# Designing a minibinder against integration host factor subunit beta

The target was integration host factor subunit beta from Verrucomicrobiota.

Target sequence: MATITKRELAIKITETLAAKGQEFSQQDVLDLMQVLIDVISDALAQGDPVVMRNFGTFEVREMKAKIGRNPKKPGNDFLIPAWAAVRFKPGKELREKVATTLHVVRERK

Starting binder: SDDDDFEEFILFLAAILLEAFKRNPKLSKKRQKRLKRIAKKVLKQAKENGINSETIKELKKWAYS

Modelled complex:
Amino acid sequence: MATITKRELAIKITETLAAKGQEFSQQDVLDLMQVLIDVISDALAQGDPVVMRNFGTFEVREMKAKIGRNPKKPGNDFLIPAWAAVRFKPGKELREKVATTLHVVRERK
Amino acid sequence: SDDDDFEEFILFLAAILLEAFKRNPKLSKKRQKRLKRIAKKVLKQAKENGINSETIKELKKWAYS
């Protein structure tokens, strides 16, 4: 399994755009990627979901408060407070695309 | 089509740039200059491809302010 970095993504995007006759440098692509990350992060910090058509939705979900129990210390329950979590909901097209790769994921185990 | 996909991509880039400017009015001069340079490239692509929208008009106002 290879981990794809932001830099490696920028190279691939730059090459794809160049093949389409578009004149964006690798640094331009890196700057745009950082802007995208910042905009998504800022929107989520305001509680606004970010929807990317044909890909998925980033959203913030409440994780409700609950009572925690330590089995080593019975009778000493403690409060786990509510917190905000970021969730990505893959869209239909992405889910279908990923479904065809199940065999690849299994072979990596 | 490929032309529709590219127009959608350009409008998406313009929207993220415009949103970044709206949410971060206190960007450093260095960062603003870099983002304006990128915005001008996006606007050039929009012009060359006949892409015109309210988002493009708004980005143009900021990029050349």
């Amino acid at each position: 399994m290879a981990t794809i970095t932001k830099r490696e993504l920028a190279i691939k995007i730059t090459e794809t755009l160049a093949a389409k006759g578009q004149e964006f440098s690798q640094q331009d692509v890196l700057d745009l990627m950082q802007v995208l990350i910042d905009v998504i992060s800022d929107a989520l910090a305001q509680g606004d979901p970010v929807v990317m058509r044909n890909f998925g939705t980033f959203e913030v979900r409440e994780m409700k408060a609950k009572i925690g129990r330590n089995p080593k210390k019975p009778g000493n329950d403690f409060l786990i407070p509510a917190w905000a979590a970021v969730r990505f909901k893959p869209g239909k097209e992405l889910r279908e695309k990923v479904a065809t790769t199940l065999h690849v994921v299994r072979e990596r185990k | 089509s490929d032309d529709d996909d590219f127009e959608e991509f350009i409008l998406f880039l313009a929207a993220i740039l415009l949103e970044a400017f709206k949410r971060n009015p206190k960007l450093s001069k260095k960062r603003q200059k870099r983002l304006k340079r990128i915005a001008k490239k996006v606007l050039k692509q929009a012009k060359e491809n006949g892409i015109n929208s309210e988002t493009i008009k708004e980005l143009k106002k900021w990029a050349y302010s």

All structures and binding outcomes here were computed from predicted interfaces, and none was measured.

## Step 1. I16->L

The substitution I16->L fell in the binder's first helix. The starting design could not be placed reliably on the target, so I16 had no known partners.

The variant's predicted binding was stronger, and it became the incumbent, the design on which later substitutions were made. L16 rested against target V35, L36 and V39. Leucine branches farther from the backbone than isoleucine and favors helices more, and either property may have helped it fit this hydrophobic patch.

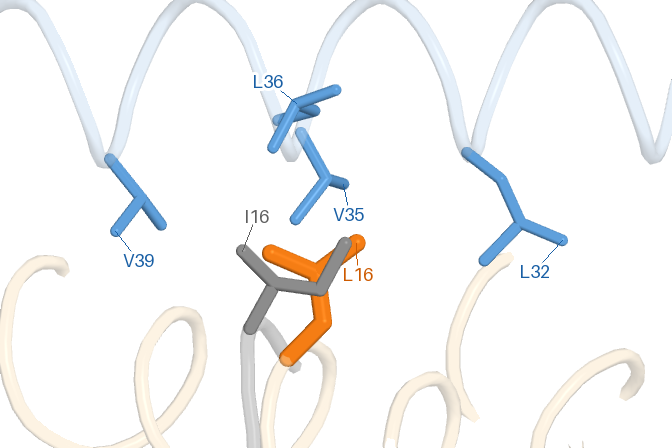
I16->L beside target L32, V35, L36 and V39, with the old side chain gray, the new one orange and target residues blue. These views use one predicted model apiece and draw its polar contacts as dashes; only those that persist from model to model count as bonds in the text.

## Step 2. E19->V/R34->Y

Binder E19 lay against target V39. R34, in the second helix, touched target Q27 and formed a salt bridge with D31.

The E19->V/R34->Y variant was predicted to bind far worse and was discarded. No dependable arrangement of the complex emerged. Tyrosine could not replace arginine's charge, and valine is a poor helix former, so either substitution could have been responsible.

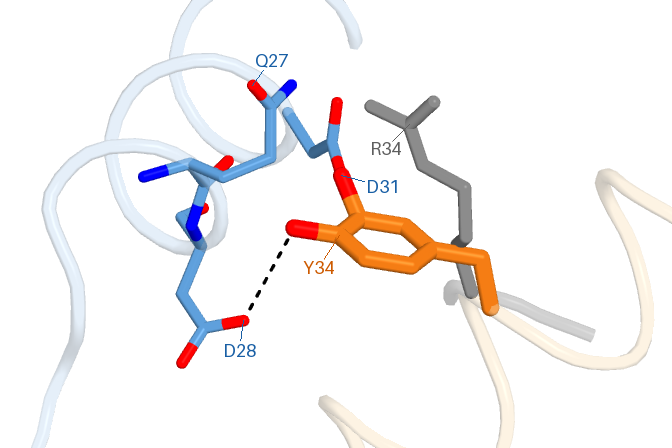
R34->Y with target Q27, D28 and D31.

## Step 3. F6->Y/E8->L/K41->Y

Binder F6 contacted target Q22, and E8 grazed R53. K41 lay against target F24, hydrogen-bonded to the backbone of E23 and paired with D28.

The prediction for F6->Y/E8->L/K41->Y was a far worse binder, with no trustworthy placement, and the incumbent stayed. Losing K41 was a plausible cause, since lysine offered both a hydrocarbon stem for the ring and a charged tip for the acid, but it was not tested alone.

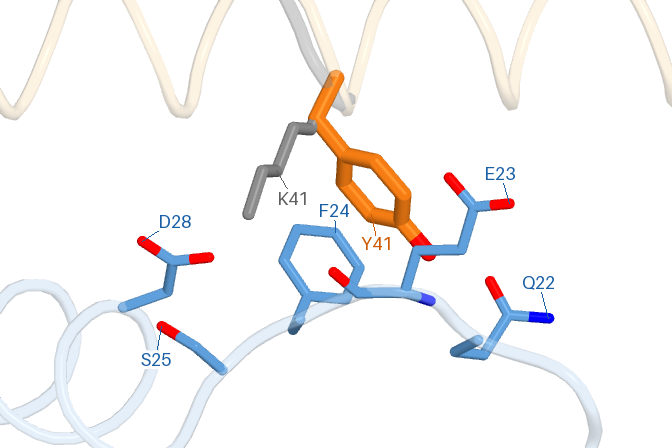
K41->Y, laid onto the earlier design's pose, with target Q22, E23, F24, S25 and D28.

## Step 4. D2->E/R31->Y/N49->H

Binder R31 formed a salt bridge with target D38. Neither D2 nor N49 had a lasting partner on the target.

Introduced together, D2->E/R31->Y/N49->H improved the predicted affinity, and all three were kept. Y31 leaned on target D31, while E2 and H49 stayed clear. The bridge from position 31 was gone, as was one between binder K44 and target E23, so the contacts did not readily explain the gain.

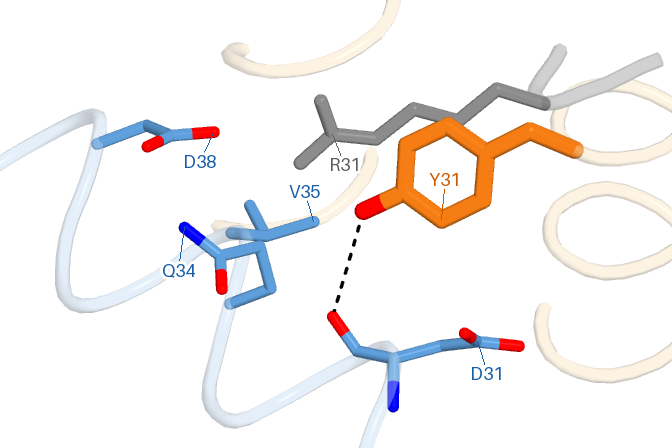
R31->Y with target D31, Q34, V35 and D38.

## Step 5. D4->E/L17->G/T55->E

Binder L17 sat against target L32. D4 and the third helix's T55 made no regular contact.

With D4->E/L17->G/T55->E, the binder was expected to bind far less readily, and the set was dropped. The complex no longer had a reliable structure. Glycine was the likeliest culprit, because it both removed a hydrophobic side chain and tends to loosen a helix.

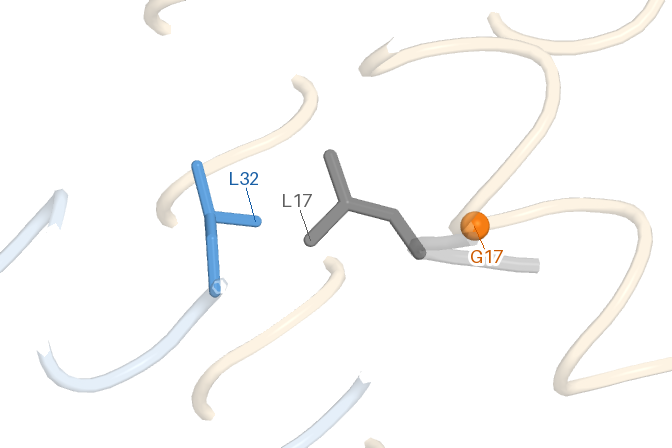
L17->G with target L32.

## Step 6. D5->E

Binder D5, near the N terminus, had no consistent contact with the target.

Predicted binding of the D5->E variant was on par with that of the incumbent, which was retained. E5 also stayed out of the interface, so lengthening the acid probably mattered little. A salt bridge between binder R23 and target D42 disappeared without evident cost.

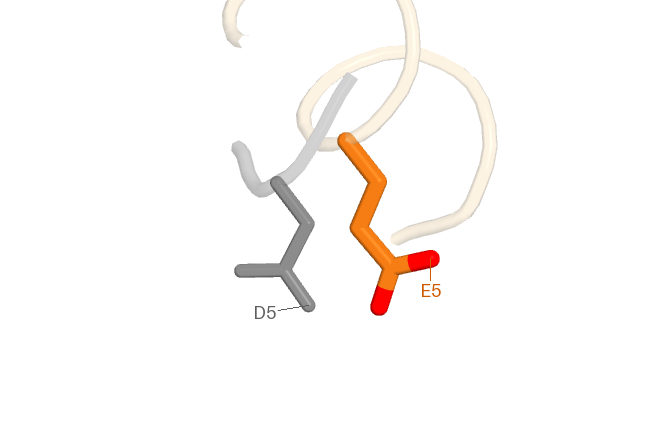
D5->E, with no target residue close enough to be drawn.

## Step 7. L35->N/I38->L/K40->R

In the second helix, binder I38 lay against target D28 and L32, L35 brushed D31 and V35, and K40 had no steady partner.

The L35->N/I38->L/K40->R variant was predicted to bind better and became the incumbent. L38 added target D31 to its neighbors, N35 only skimmed V35, and R40 remained free. Binder R23 gave up its bridge to target D42 for contact with A43, a hydrogen bond to Q46 and a bridge to D48. Binder A20 and Y31 lost touch with target V35 and D31, respectively. A small repositioning of the helices may have produced the gain, though no one substitution could be credited.

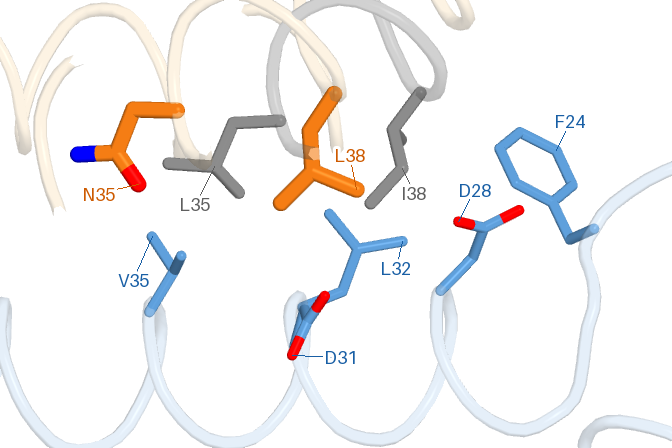
I38->L and L35->N with target F24, D28, D31, L32 and V35.

## Step 8. L13->M/E19->D/R23->E

Along the first helix, binder L13 touched target L32, E19 touched V39, and R23 engaged A43, Q46 and D48.

L13->M/E19->D/R23->E gave a far worse binder in the prediction and was rejected. The variant found no credible position on the target. Charge reversal at 23 would have set an acid near target D42 and D48, a likely source of repulsion, although the other two substitutions may have contributed.

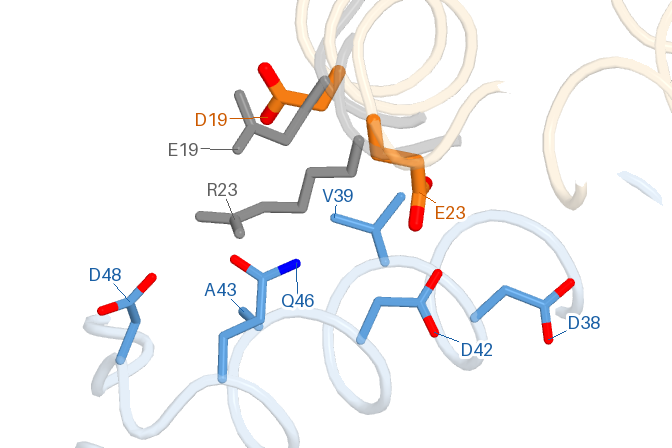
R23->E and E19->D with target D38, V39, D42, A43, Q46 and D48.

## Step 9. L13->W/L16->M/L38->M

All three binder leucines lay in the interface: L13 against target L32, L16 against V35, L36 and V39, and L38 against D28, D31 and L32.

Modelled affinity was severely compromised by L13->W/L16->M/L38->M, and the leucines stayed. W13 reached target L32 and L36, M16 lost V35, and M38 kept the same neighbors. Binder K44 regained its bridge to target E23, but binder E48 also came close to that acid. A bulky ring and two flexible methionines may have fitted less snugly, suggesting that hydrophobicity alone was insufficient.

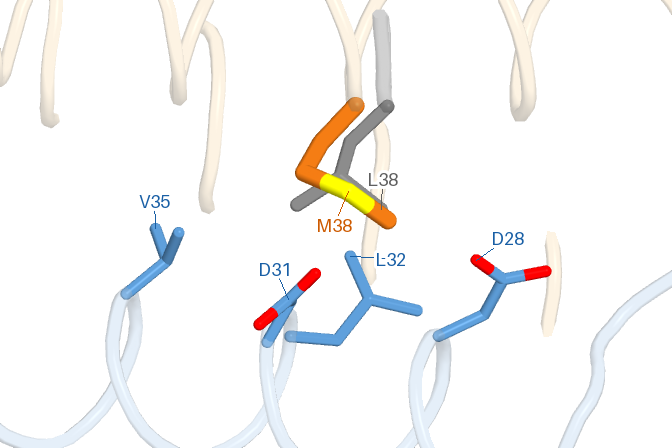
L38->M with target D28, D31, L32 and V35.

## Step 10. E8->V/R23->G/Q45->S

Binder E8 was by now free of the target, R23 held target A43, Q46 and D48, and Q45 rested on F24.

Carrying E8->V/R23->G/Q45->S, the binder was predicted to bind much less readily, so the incumbent stood. Neither V8 nor G23 engaged the target. S45 hydrogen-bonded to target Q22, and binder V42 met F24. However, binder R34 lost its bridge to target D38, and K41 its bond to the E23 backbone. Removing the R23 network probably accounted for much of the decline.

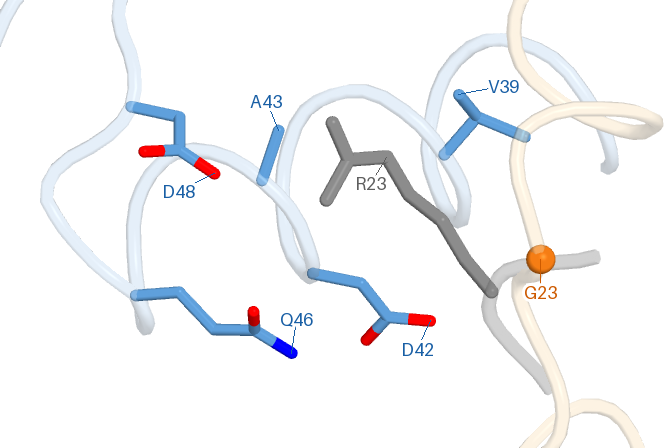
R23->G with target V39, D42, A43, Q46 and D48.

## Step 11. F9->R/L13->G/E19->D

Binder F9 lay against target L17, L13 against L32 and E19 against V39.

The computed binding of F9->R/L13->G/E19->D was far weaker than the incumbent's, and the variant was abandoned. Its placement was too uncertain to read contacts from. Putting a charge at one nonpolar site and stripping the side chain from another probably dismantled the first helix's hydrophobic face.

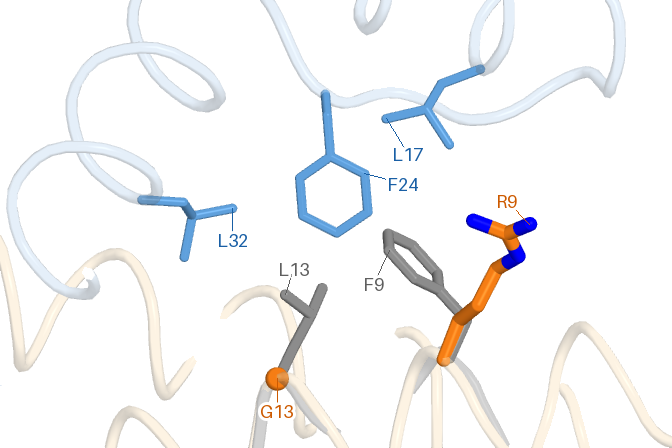
F9->R and L13->G, laid onto the earlier design's pose, with target L17, F24 and L32.

## Step 12. E2->D/L16->I/R40->K

Each substitution restored a starting residue. Binder L16 spanned target V35, L36 and V39, whereas E2 and R40 had no stable contacts.

The E2->D/L16->I/R40->K variant was predicted to bind worse and was not kept. I16 touched only target L36, D2 grazed K20, and K40 stayed free. Binder R34 lost its bridge to target D38, V42 met F24, and both K44 and the like-charged E48 approached target E23. The reduced coverage at 16 agreed with step 1, suggesting that leucine's shape suited this patch better.

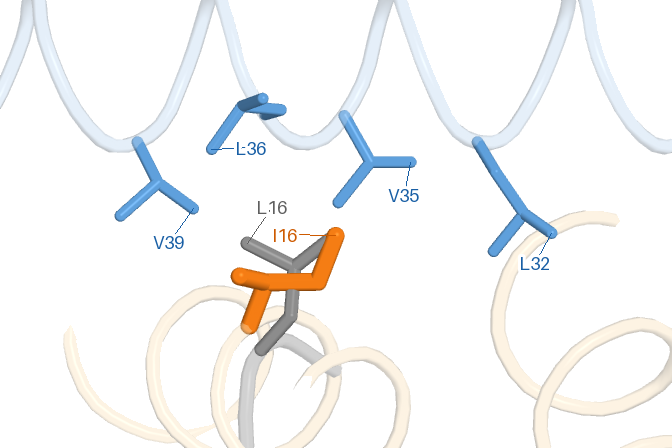
L16->I with target L32, V35, L36 and V39.

## Step 13. E19->Q/L38->P

Binder E19 touched target V39, and L38 sat against D28, D31 and L32 from the middle of the second helix.

For E19->Q/L38->P, the prediction was a far worse binder with no settled binding geometry, and it was set aside. Proline lacks the backbone NH needed for helical hydrogen bonding, so it probably distorted this helix. Any effect of the milder glutamine substitution could not be separated.

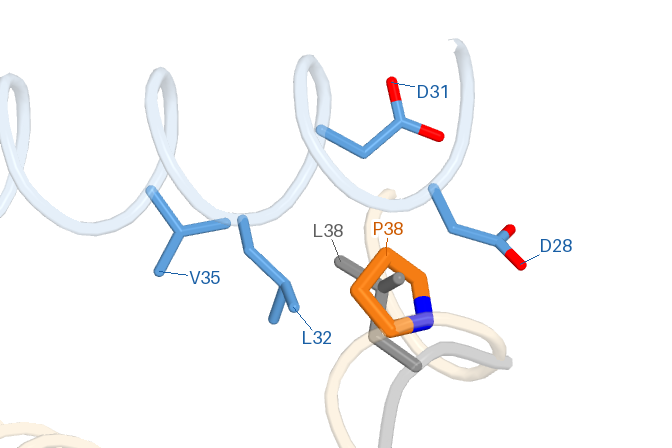
L38->P with target D28, D31, L32 and V35.

## Step 14. D3->E/D5->E/T55->E

None of binder D3, D5 and T55 was in regular contact with the target.

D3->E/D5->E/T55->E left the predicted affinity essentially conserved, and the incumbent remained. Of the three, only E5 reached the target, brushing K20, while binder K41 lost its bond to the target's E23 backbone. This tolerance of T55->E strengthened the suspicion that glycine had caused the loss in step 5.

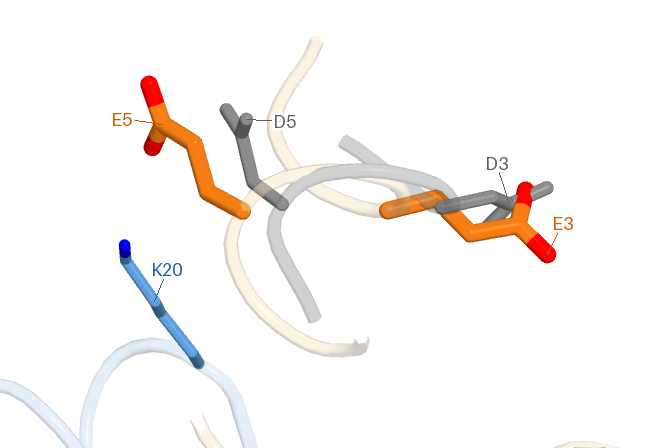
D5->E and D3->E with target K20.

## Step 15. Y31->K/Q45->K

Binder Y31 had lacked a steady partner since step 7, and Q45 rested on target F24.

With Y31->K/Q45->K, the binder was expected to bind more readily, and both lysines were carried forward. K31 restored a salt bridge to target D38, and K45 hydrogen-bonded to the E23 backbone as binder K41 released it. Binder R23 also added contact and a backbone hydrogen bond with target Q46. Extra positive charge plausibly suited this acidic surface, though the two substitutions were not separated and step 4 had shown that a gain was possible without the bridge from 31.

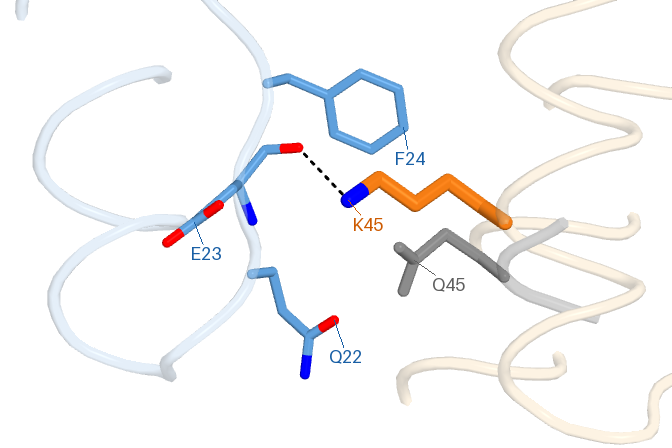
Q45->K with target Q22, E23 and F24.

## Step 16. N24->A

Binder N24, in the loop after the first helix, made only glancing contact with target D42.

The N24->A variant's modelled binding matched the incumbent's closely, and it was not adopted. A24 skimmed the same acid, while binder R23 shifted some contact from target Q46 to D48. The asparagine's amide apparently contributed little.

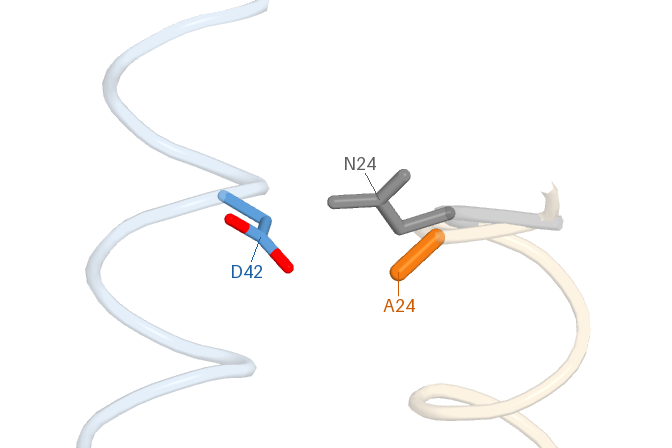
N24->A with target D42.

## Step 17. D4->E/F6->A/L27->M

Binder F6 lay against target Q22, while D4 and the loop residue L27 had no persistent contacts.

The D4->E/F6->A/L27->M variant was predicted to bind better and took over as incumbent. A6 still touched target Q22, and E4 and M27 remained free. Binder R23 made the same shift as in step 16. An aromatic ring was evidently unnecessary beside the polar Q22, but the contacts did not explain the improvement.

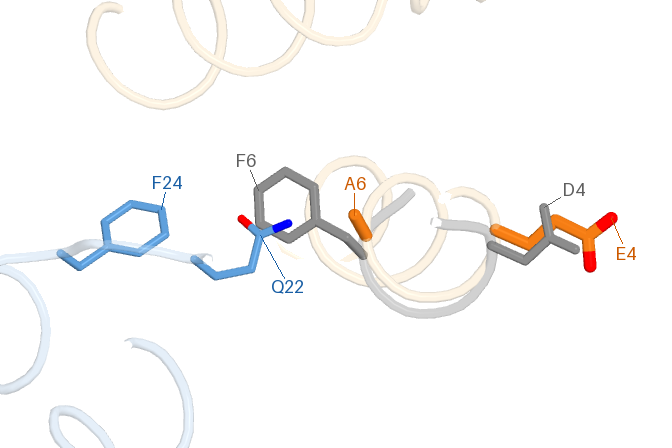
F6->A and D4->E with target Q22 and F24.

## Step 18. A6->K

Binder A6 had target Q22 as its only partner.

A6->K brought no real change in predicted binding, so alanine stayed. K6 kept the contact and added a backbone hydrogen bond with target Q22. This peripheral site seemed to accept short and long side chains, and an extra bond did not guarantee a gain.

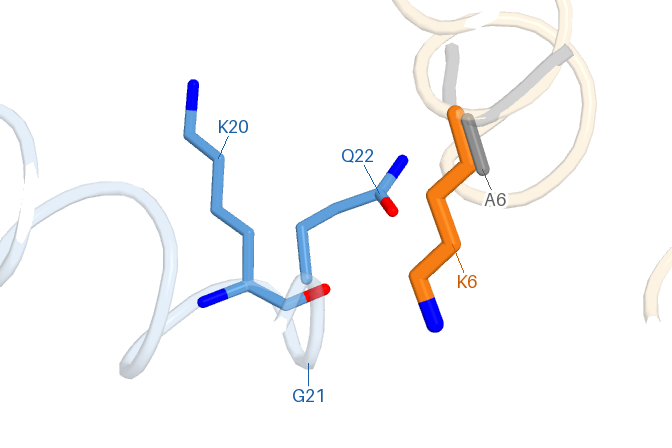
A6->K with target K20, G21 and Q22.

## Step 19. A6->L/R23->K

Binder A6 touched target Q22. R23 lay against target D42, A43 and D48, hydrogen-bonded to Q46 and formed a salt bridge with D48.

Computed affinity was badly compromised by A6->L/R23->K, and the incumbent was retained. L6 still met target Q22, but K23 held no lasting contact. Given the tolerance at position 6, losing arginine was the likelier cause. Lysine preserved the charge but lacked the broad guanidinium group that can donate several hydrogen bonds at once.

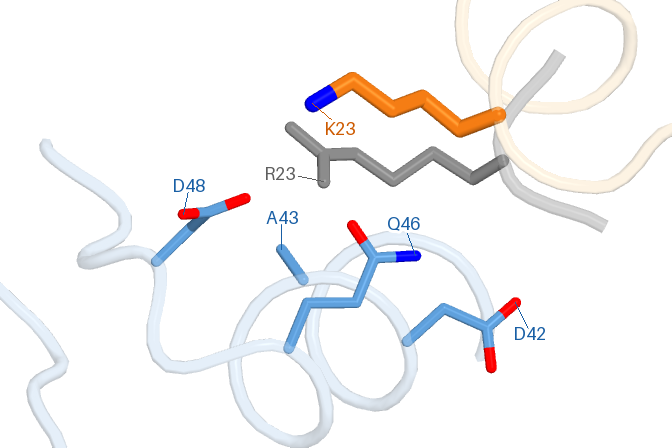
R23->K with target D42, A43, Q46 and D48.

## What this target wants

The best design was the incumbent from step 17, which had a confidently modelled interface and was predicted to bind far better than the start.

Final binder: SEDEDAEEFILFLAALLLEAFKRNPKMSKKKQKRNKRLARKVLKKAKEHGINSETIKELKKWAYS

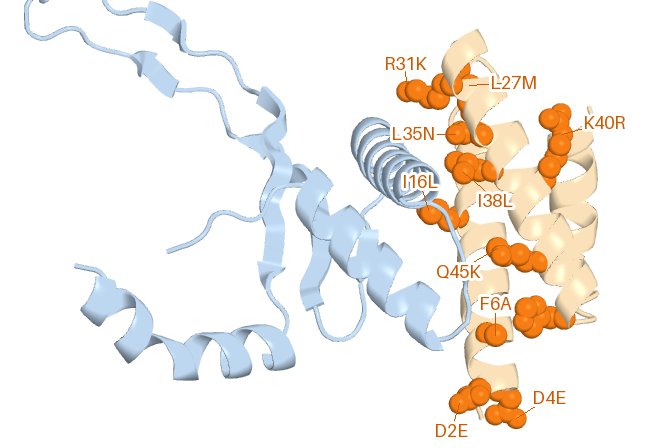
The final complex, with the target pale blue, the binder pale orange and side chains that differ from the start as orange spheres.

The predictions favored a hydrophobic face on the first helix, with binder F9, L13, L16 and L17 covering target L17, F24, L32, V35, L36 and V39. Leucine at 16 had the clearest support, having been tested alone. Binder L38 extended this face from the second helix, and E19 bordered it at target V39.

They also favored long basic side chains opposite the target's acids. Binder K31 and R34 paired with target D38, R37 with D28 and D31, and K41 with D28, while K41 and K45 flanked F24. Position 23 appeared to need arginine to engage target Q46 and D48, since every variant replacing it fared far worse, though each carried other substitutions. Binder positions 3, 5, 6, 24 and 55 tolerated some change.

The predictions argued against glycine or proline in the contacting helices, a charge or an oversized ring in the hydrophobic face, and tyrosine in place of R34 or K41, all of which were inferred from combined substitutions.